# Editing a nanobody against an archaeal Lrp/AsnC regulator

The nanobody covers an exposed helix, with hydrophobic patches between charged side chains, on an Lrp/AsnC family transcriptional regulator from a Thermoprotei archaeon. Every structure here is modelled, and every binding outcome is computed from a model rather than measured.

Target: MYSNHVSQNKIIAYILIVVKGGCEYSVLEELRKIEEVKEGFITYGSWDIIVKVETENIERLGFIVTKIRQMQEVERTETLICA

Starting nanobody: EVQLVESGGGLVQPGGSLRLSCAASGRTATSYAMGWFRQAPGKGRELVASIGSSGKYTYYPDSVEGRFTISRDNAKRMVYLQMNSLRAEDTAVYYCAADRGLHYDDEYYYWGQGTQVTVSS

Predicted complex (target, then binder):
């Protein structure tokens, strides 16, 4: 086994977010202040915002998701972790 | 599967303190992020503290920041909530919750049965 060859250990995830109507821009602006948020877009359809996050590990990702879910205008999130 | 049992609730005067405990059992109990939620009569559940599986990351909403402290002892499979400077608005049933460790969607929590905290003079 190449013991350290898998050490590129960034977790890449996309977080899908529903917000209160009319809050999409302001929520996205706040999300972009999070260092690990690398991209974000307002979307059409069942979800209002998608953000790409890169974190060092799963525990850090969980903390970021917790912060996002506690924003007052955020109603729902779902996290898709990239393989 | 994880099972959660809360303890430590009770009646306390304003300004007082309580420490809640949550015993977690199951094969992977220490691999979960843990949280404390509360629910006052007629209100939804709200998160009051969360802690990552290693204990490195904690989160508190503004309403309890500086007054509540979450901690965990993974060797004992325990999660604690130290509540100081209690106020009447802290009166609620407090629930320990375990997240599956991958995301914090309400649909993926395991819940305890709750412990009543009443802050009254």
């Amino acid at each position: 086994m190449y013991s350290n060859h898998v050490s590129q250990n960034k977790i890449i995830a996309y977080i899908l977010i529903v917000v209160k109507g009319g809050c999409e821009y302001s929520v996205l602006e706040e999300l972009r202040k999070i260092e690990e948020v690398k991209e974000g877009f307002i979307t059409y359809g069942s979800w209002d915002i998608i953000v790409k996050v890169e974190t060092e590990n799963i525990e850090r990702l969980g903390f970021i998701v917790t912060k996002i879910r506690q924003m007052q205008e955020v109603e729902r999130t779902e996290t898709l972790i990239c393989a | 599967e994880v099972q959660l049992v809360e303890s430590g609730g009770g009646l306390v005067q304003p300004g007082g303190s309580l420490r809640l405990s949550c015993a977690a059992s199951g094969r992977t109990a220490t691999s979960y992020a843990m949280g404390w939620f509360r629910q006052a009569p007629g209100k939804g559940r709200e998160l009051v503290a969360s802690i990552g599986s290693s204990g490195k990351y904690t989160y508190y909403p503004d309403s309890v920041e500086g007054r509540f402290t979450i901690s965990r002892d993974n060797a004992k499979r325990m999660v604690y909530l130290q509540m100081n400077s209690l106020r009447a608005e802290d009166t609620a049933v407090y629930y320990c919750a375990a997240d599956r460790g991958l995301h914090y969607d309400d649909e993926y929590y395991y819940w305890g049965q709750g412990t009543q905290v009443t802050v009254s003079s």

Numbering is sequential along each chain. Every edit is on the nanobody, and each design is compared with the parent sequence, the best so far.

## Ser53Ala, Thr58Pro, Leu102Phe, Tyr104Asp

Is this design worth pursuing for binding?

Prediction: No, it binds far worse. In the parent, CDR3's Leu102 rests on target Ile58, and Tyr104 on target Gly62 and Val65. The edited nanobody has no reliable placement, and no single edit can be blamed.

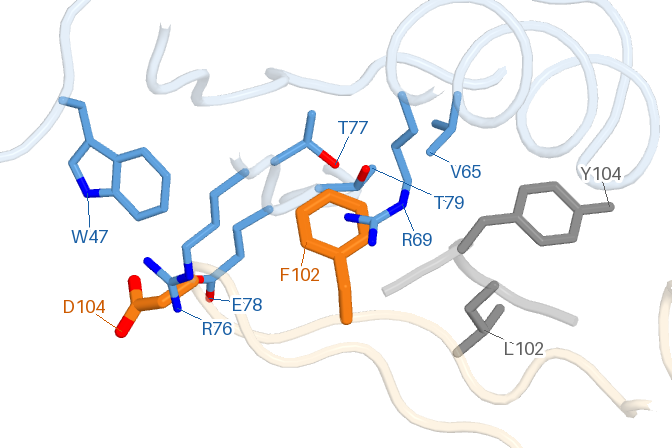
Leu102Phe and Tyr104Asp overlaid on the parent pose near target Val65, Arg69 and Thr79, with old side chains gray, new ones orange and target residues blue. In every panel, a dashed line is a polar contact in that particular model; only those that persist from model to model count as bonds in the text.

## Gly52Ser, Ser53Ala, Asp99Thr, His103Phe

Is this design worse at binding than the parent sequence?

Prediction: Yes, far worse, with no dependable pose. Asp99 and His103 have no lasting target contacts to lose, so the trouble may lie in CDR2, where Ser53 makes a backbone hydrogen bond to target Glu59.

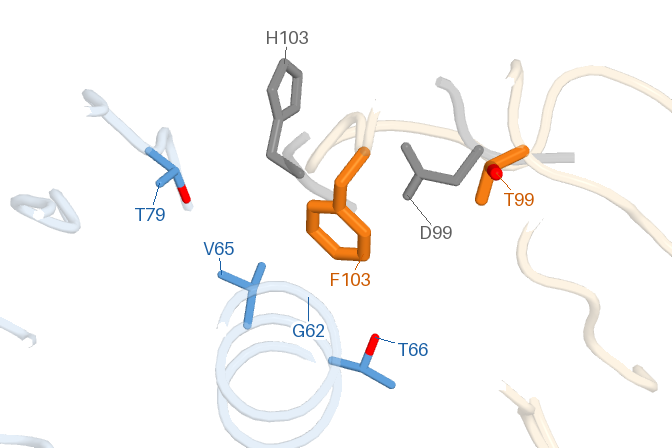
His103Phe and Asp99Thr with target Gly62, Val65, Thr66 and Thr79.

## Gly52Leu, Ser53Ala, Leu102Ile, Asp105Tyr

If I introduce these edits, does binding go down?

Prediction: Yes, it drops steeply. Gly52 skims target Glu59, and Asp105 skims target Arg69 and Thr77. Larger replacements might crowd either spot, but the pose is too uncertain to tell.

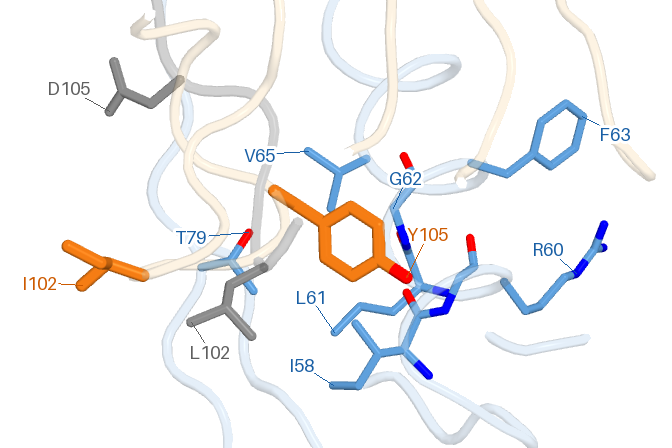
Asp105Tyr and Leu102Ile overlaid on the parent pose near target Ile58, Val65 and Thr79.

## Ser50Pro, Leu102Gln

Is this pair worth pursuing?

Prediction: No, it binds worse, without a settled pose. Proline could distort the strand where Ser50 brushes target Thr66, and polar glutamine may suit target Ile58 less than leucine does.

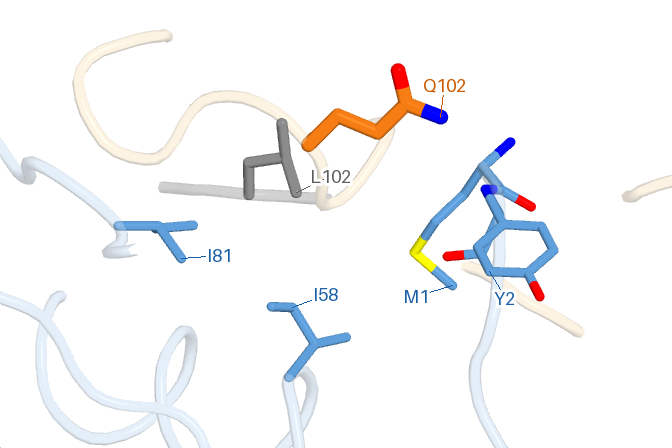
Leu102Gln with target Ile58 and Ile81.

## Gly52Arg, Lys56His, Thr58Arg, Tyr59Ser

Does this design bind worse than the parent sequence?

Prediction: Yes, much worse, and its placement is unresolved. The edits remove both Lys56, which forms a salt bridge with target Glu56, and the Tyr59 ring, which covers target Phe63, Thr66, Lys67 and Gln70. Either loss could matter.

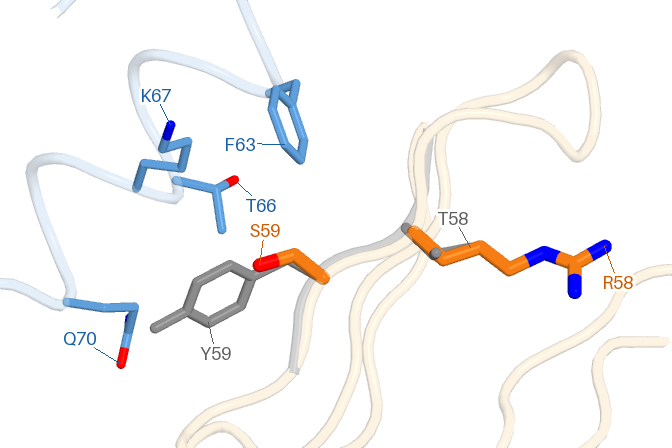
Tyr59Ser and Thr58Arg overlaid on the parent pose near target Phe63, Thr66, Lys67 and Gln70.

## Gly52Ala, Ser54Gly, Gly55Asn, Tyr57Arg

If I make these CDR2 edits, does binding fall?

Prediction: Yes, sharply, and no clear pose emerges. Glycine lacks the Ser54 hydroxyl that bonds to target Glu59. Arginine may also poorly replace Tyr57, which lies against target Glu59, Arg60 and Phe63.

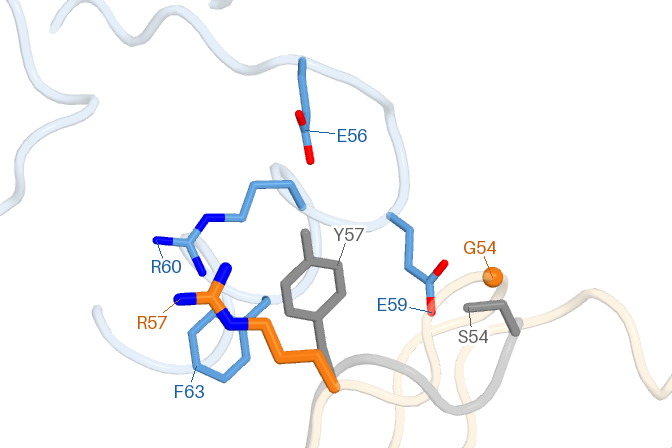
Tyr57Arg and Ser54Gly overlaid on the parent pose near target Glu56, Glu59, Arg60 and Phe63.

## Tyr59Phe, Tyr104Ile

Is this pair worth pursuing for binding?

Prediction: Yes, it binds better. Phe59 keeps the tyrosine's contacts, so the hydroxyl appears dispensable. Ile104 gives up target Gly62 and a backbone bond to target Arg69, but keeps target Val65 and reaches target Leu61 and Thr79, a largely nonpolar patch that plausibly suits it. Both edits enter the parent sequence.

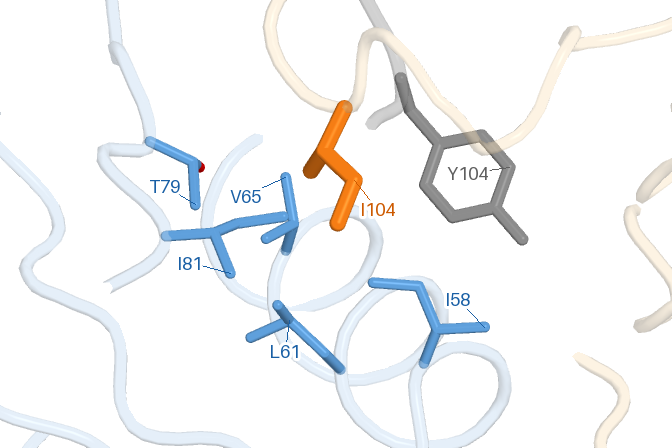
Tyr104Ile, with the old nanobody overlaid on the new pose, near target Leu61, Val65 and Thr79.

## Ser54Asn

Is Ser54Asn worse at binding than the parent sequence?

Prediction: Yes, far worse, leaving no trustworthy pose. Ser54 hydrogen-bonds to target Glu59 through both backbone and side chain. Asparagine can donate such bonds too, but its longer amide probably misfits this geometry.

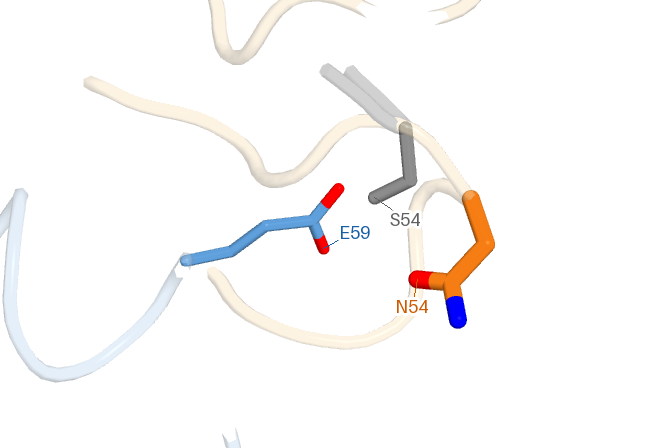
Ser54Asn with target Glu59.

## Phe59Leu, Gly101Asn, Asp106Arg

If I introduce these edits, does binding go down?

Prediction: Yes, it drops. Leu59 touches the same residues as phenylalanine, and Asn101 settles against target Ile58. Arg106 loses aspartate's slight contact with target Arg69, perhaps through charge repulsion, though leucine's smaller surface could also contribute.

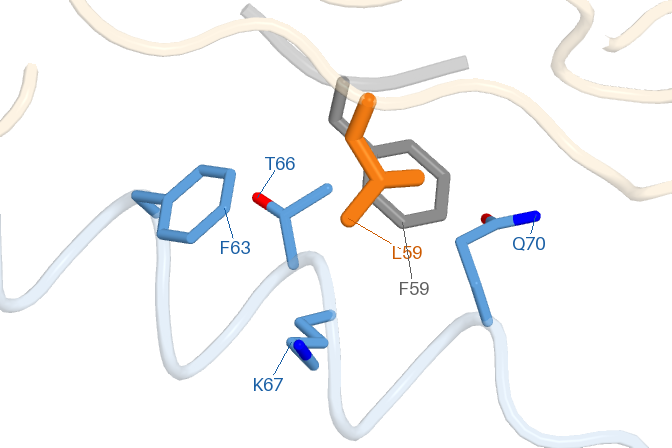
Phe59Leu with target Phe63, Thr66, Lys67 and Gln70.

## Ser54Asp, Tyr57Arg, Ile104Glu, Asp106Tyr

Is this design worth pursuing?

Prediction: No, it binds far worse and finds no convincing pose. Asp54 would put a negative charge beside target Glu59, while the contacts of Tyr57 and Ile104 are also disturbed.

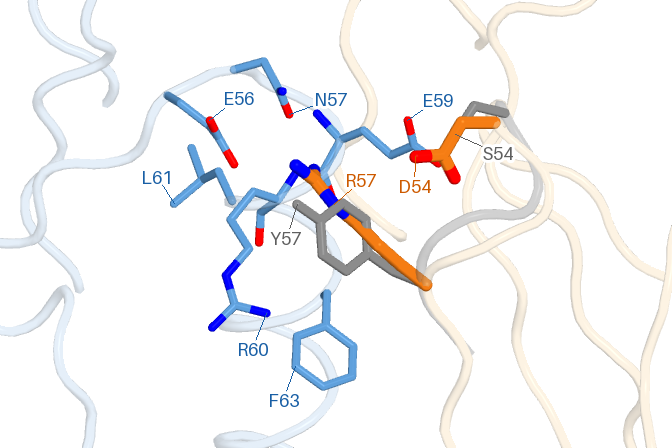
Tyr57Arg and Ser54Asp overlaid on the parent pose near target Glu59, Arg60 and Phe63.

## Glu107Leu

Does Glu107Leu bind worse than the parent sequence?

Prediction: Yes, worse. Leucine presses against target Arg69, which glutamate only grazes, but the lost charge attraction probably outweighs the added contact.

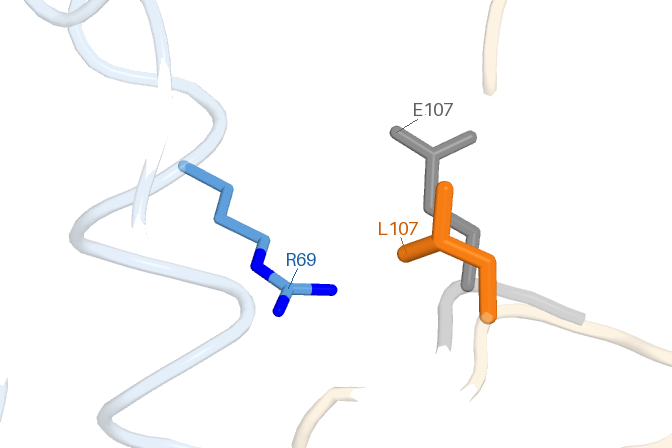
Glu107Leu with target Arg69.

## Thr58Pro

If I introduce Thr58Pro, does binding go down?

Prediction: No, it goes up, and the edit joins the parent sequence. Both residues only graze target Phe63, so contacts do not explain the gain. Proline may stiffen the backbone between Tyr57 and Phe59.

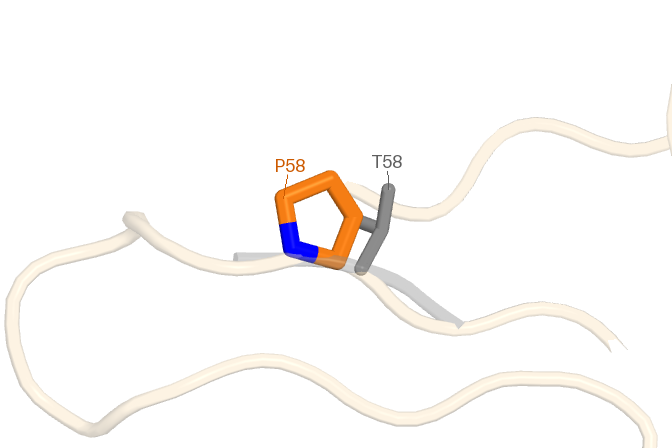
Thr58Pro, with no target residue near enough to draw.

## Gly55Tyr, Tyr57Gln, Gly101Met, Asp106Glu

Is this design worth pursuing for binding?

Prediction: No, it binds much worse, with an uncertain pose. Bulk replaces glycines bordering target Glu59 and Ile58, and the Tyr57 ring no longer covers target Phe63. These effects cannot be separated.

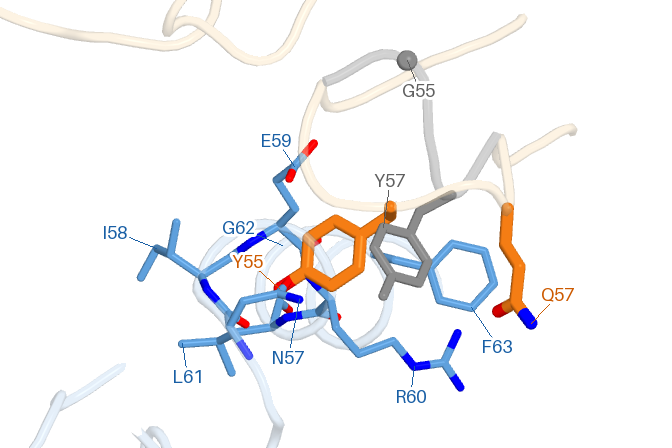
Tyr57Gln and Gly55Tyr overlaid on the parent pose near target Glu59, Arg60 and Phe63.

## Gly52Leu

Is Gly52Leu worse at binding than the parent sequence?

Prediction: Yes, far worse; this edit alone unsettles the pose. Gly52 scarcely contacts target Glu59, yet every design replacing it fares badly, even with alanine. The loop probably needs glycine's small size or backbone freedom.

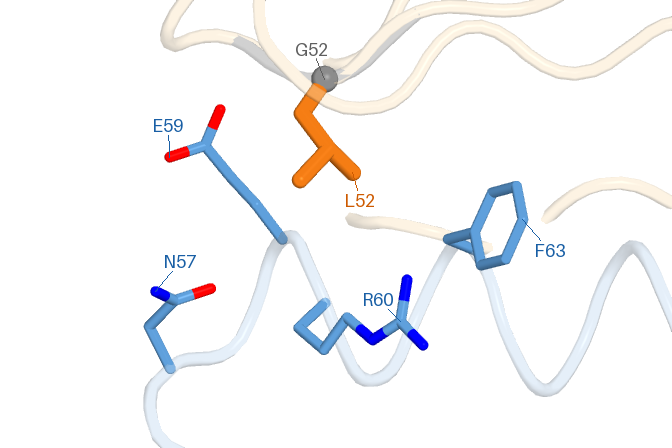
Gly52Leu overlaid on the parent pose near target Glu59, Arg60 and Phe63.

## Ala29Val, Ser54Thr, Asp106Ile

If I introduce these edits, does binding fall?

Prediction: No, it rises. Val29 in CDR1, like alanine, makes no lasting contact. Thr54 keeps serine's hydrogen bonds to target Glu59 and adds packing there. Whereas Asp106 leans on target Arg69, Ile106 covers target Gly62 and Val65 and makes a backbone bond to that arginine.

Nearby, His103 gains contact with target Glu59, and Ile104 a backbone bond to target Thr79. The credit cannot be divided, and all the edits carry forward.

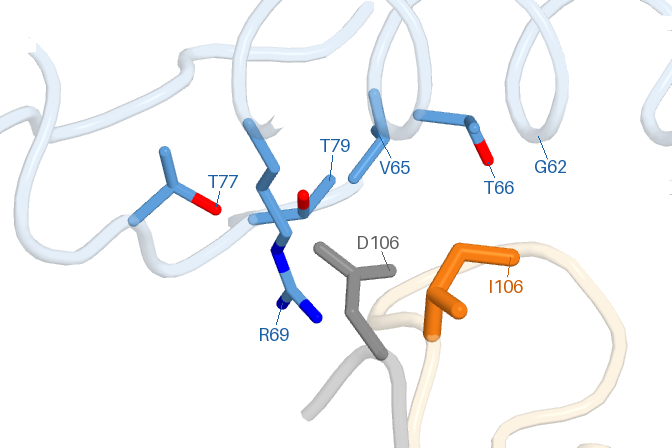
Asp106Ile with target Gly62, Val65 and Arg69.

## Leu102Val

Is Leu102Val worth pursuing?

Prediction: No, it binds worse. Shorter valine loses leucine's light touch on target Ile58. Also gone are His103's packing on target Glu59, Ile106's bond to target Arg69 and Tyr57's bond to target Asn57, suggesting that leucine helps position the loops.

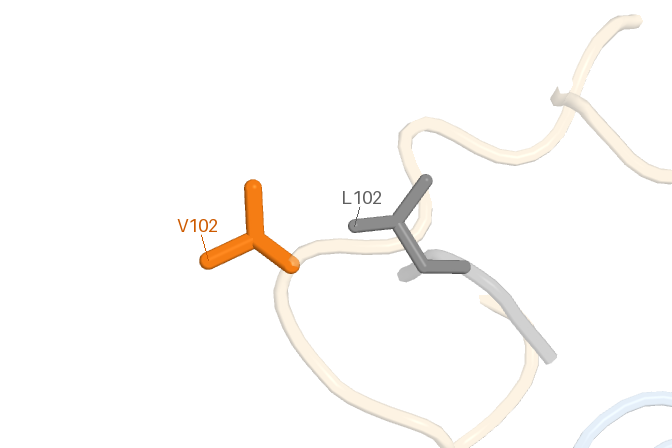
Leu102Val, with the old nanobody overlaid on the new pose and no target residue near enough to draw.

## Lys56Ile, Leu102Ile, His103Phe, Ile104Leu

Does this design bind worse than the parent sequence?

Prediction: Yes, far worse. Ile56, like lysine, just brushes target Glu59, and Ile102 gains packing on target Ile58, Leu61 and Gly62. However, Phe103 loses histidine's hold on target Ile58, Glu59 and Gly62. Leu104 trades target Ile58, Thr79 and Ile81 for a backbone bond to target Arg69, while Ile106 leaves target Val65 and Arg69. CDR3 appears to shift unfavorably.

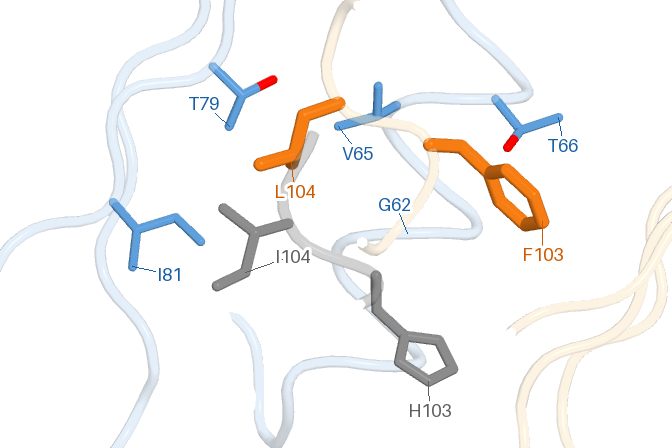
Ile104Leu and His103Phe, with the old nanobody overlaid on the new pose, near target Gly62, Val65, Thr79 and Ile81.

## Asp99Asn, Ile104Asp, Ile106Phe, Glu107Asp

If I introduce these edits, does binding go down?

Prediction: No, it goes up, and all are kept. Position 99 still has no lasting contact, Asp104 loses isoleucine's contacts, and His103 leaves target Ile58 and Glu59. In exchange, Phe106 retains isoleucine's contacts and extends to target Ile58 and Leu61. Asp107, unlike the glutamate, forms a salt bridge with target Arg69. Leu102 also reaches target Ile81, and Asp105 hydrogen-bonds to target Thr79. The larger ring seems to take over the hydrophobic patch, although no edit is tested alone.

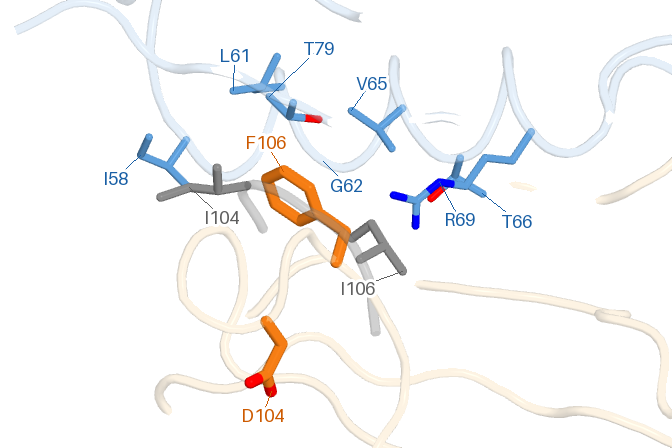
Ile106Phe and Ile104Asp with target Ile58, Leu61, Gly62, Val65 and Arg69.

## What the predictions favor

The last design is the best overall, with a confidently modelled interface and far better predicted binding than the start.

Final nanobody: EVQLVESGGGLVQPGGSLRLSCAASGRTVTSYAMGWFRQAPGKGRELVASIGSTGKYPFYPDSVEGRFTISRDNAKRMVYLQMNSLRAEDTAVYYCAANRGLHDDFDYYYWGQGTQVTVSS

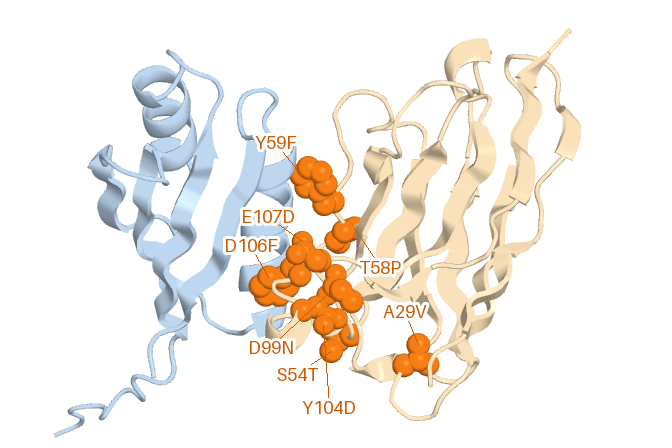
The final complex, with the target pale blue, the nanobody pale orange and side chains that differ from the start as orange spheres.

In CDR2, the predictions favor a small hydroxyl side chain at 54, serine or threonine, bonding to target Glu59 alongside the Ser53 backbone. They also favor Gly52, Pro58 and aromatic rings at 57 and 59 around target Phe63. Framework Leu47 adds packing on target Gln70.

In CDR3, they favor hydrophobic cover for target Ile58, Leu61, Gly62 and Val65, supplied by Phe106 with Leu102 alongside. Position 104 can be polar in that arrangement. Asp105 and Asp107 complement target Arg69, and Asp105 also bonds to target Thr79.

The clearest things to avoid, each predicted to weaken binding by itself, are bulk at 52, asparagine at 54, shortening Leu102 to valine and replacing the acid at 107 with leucine.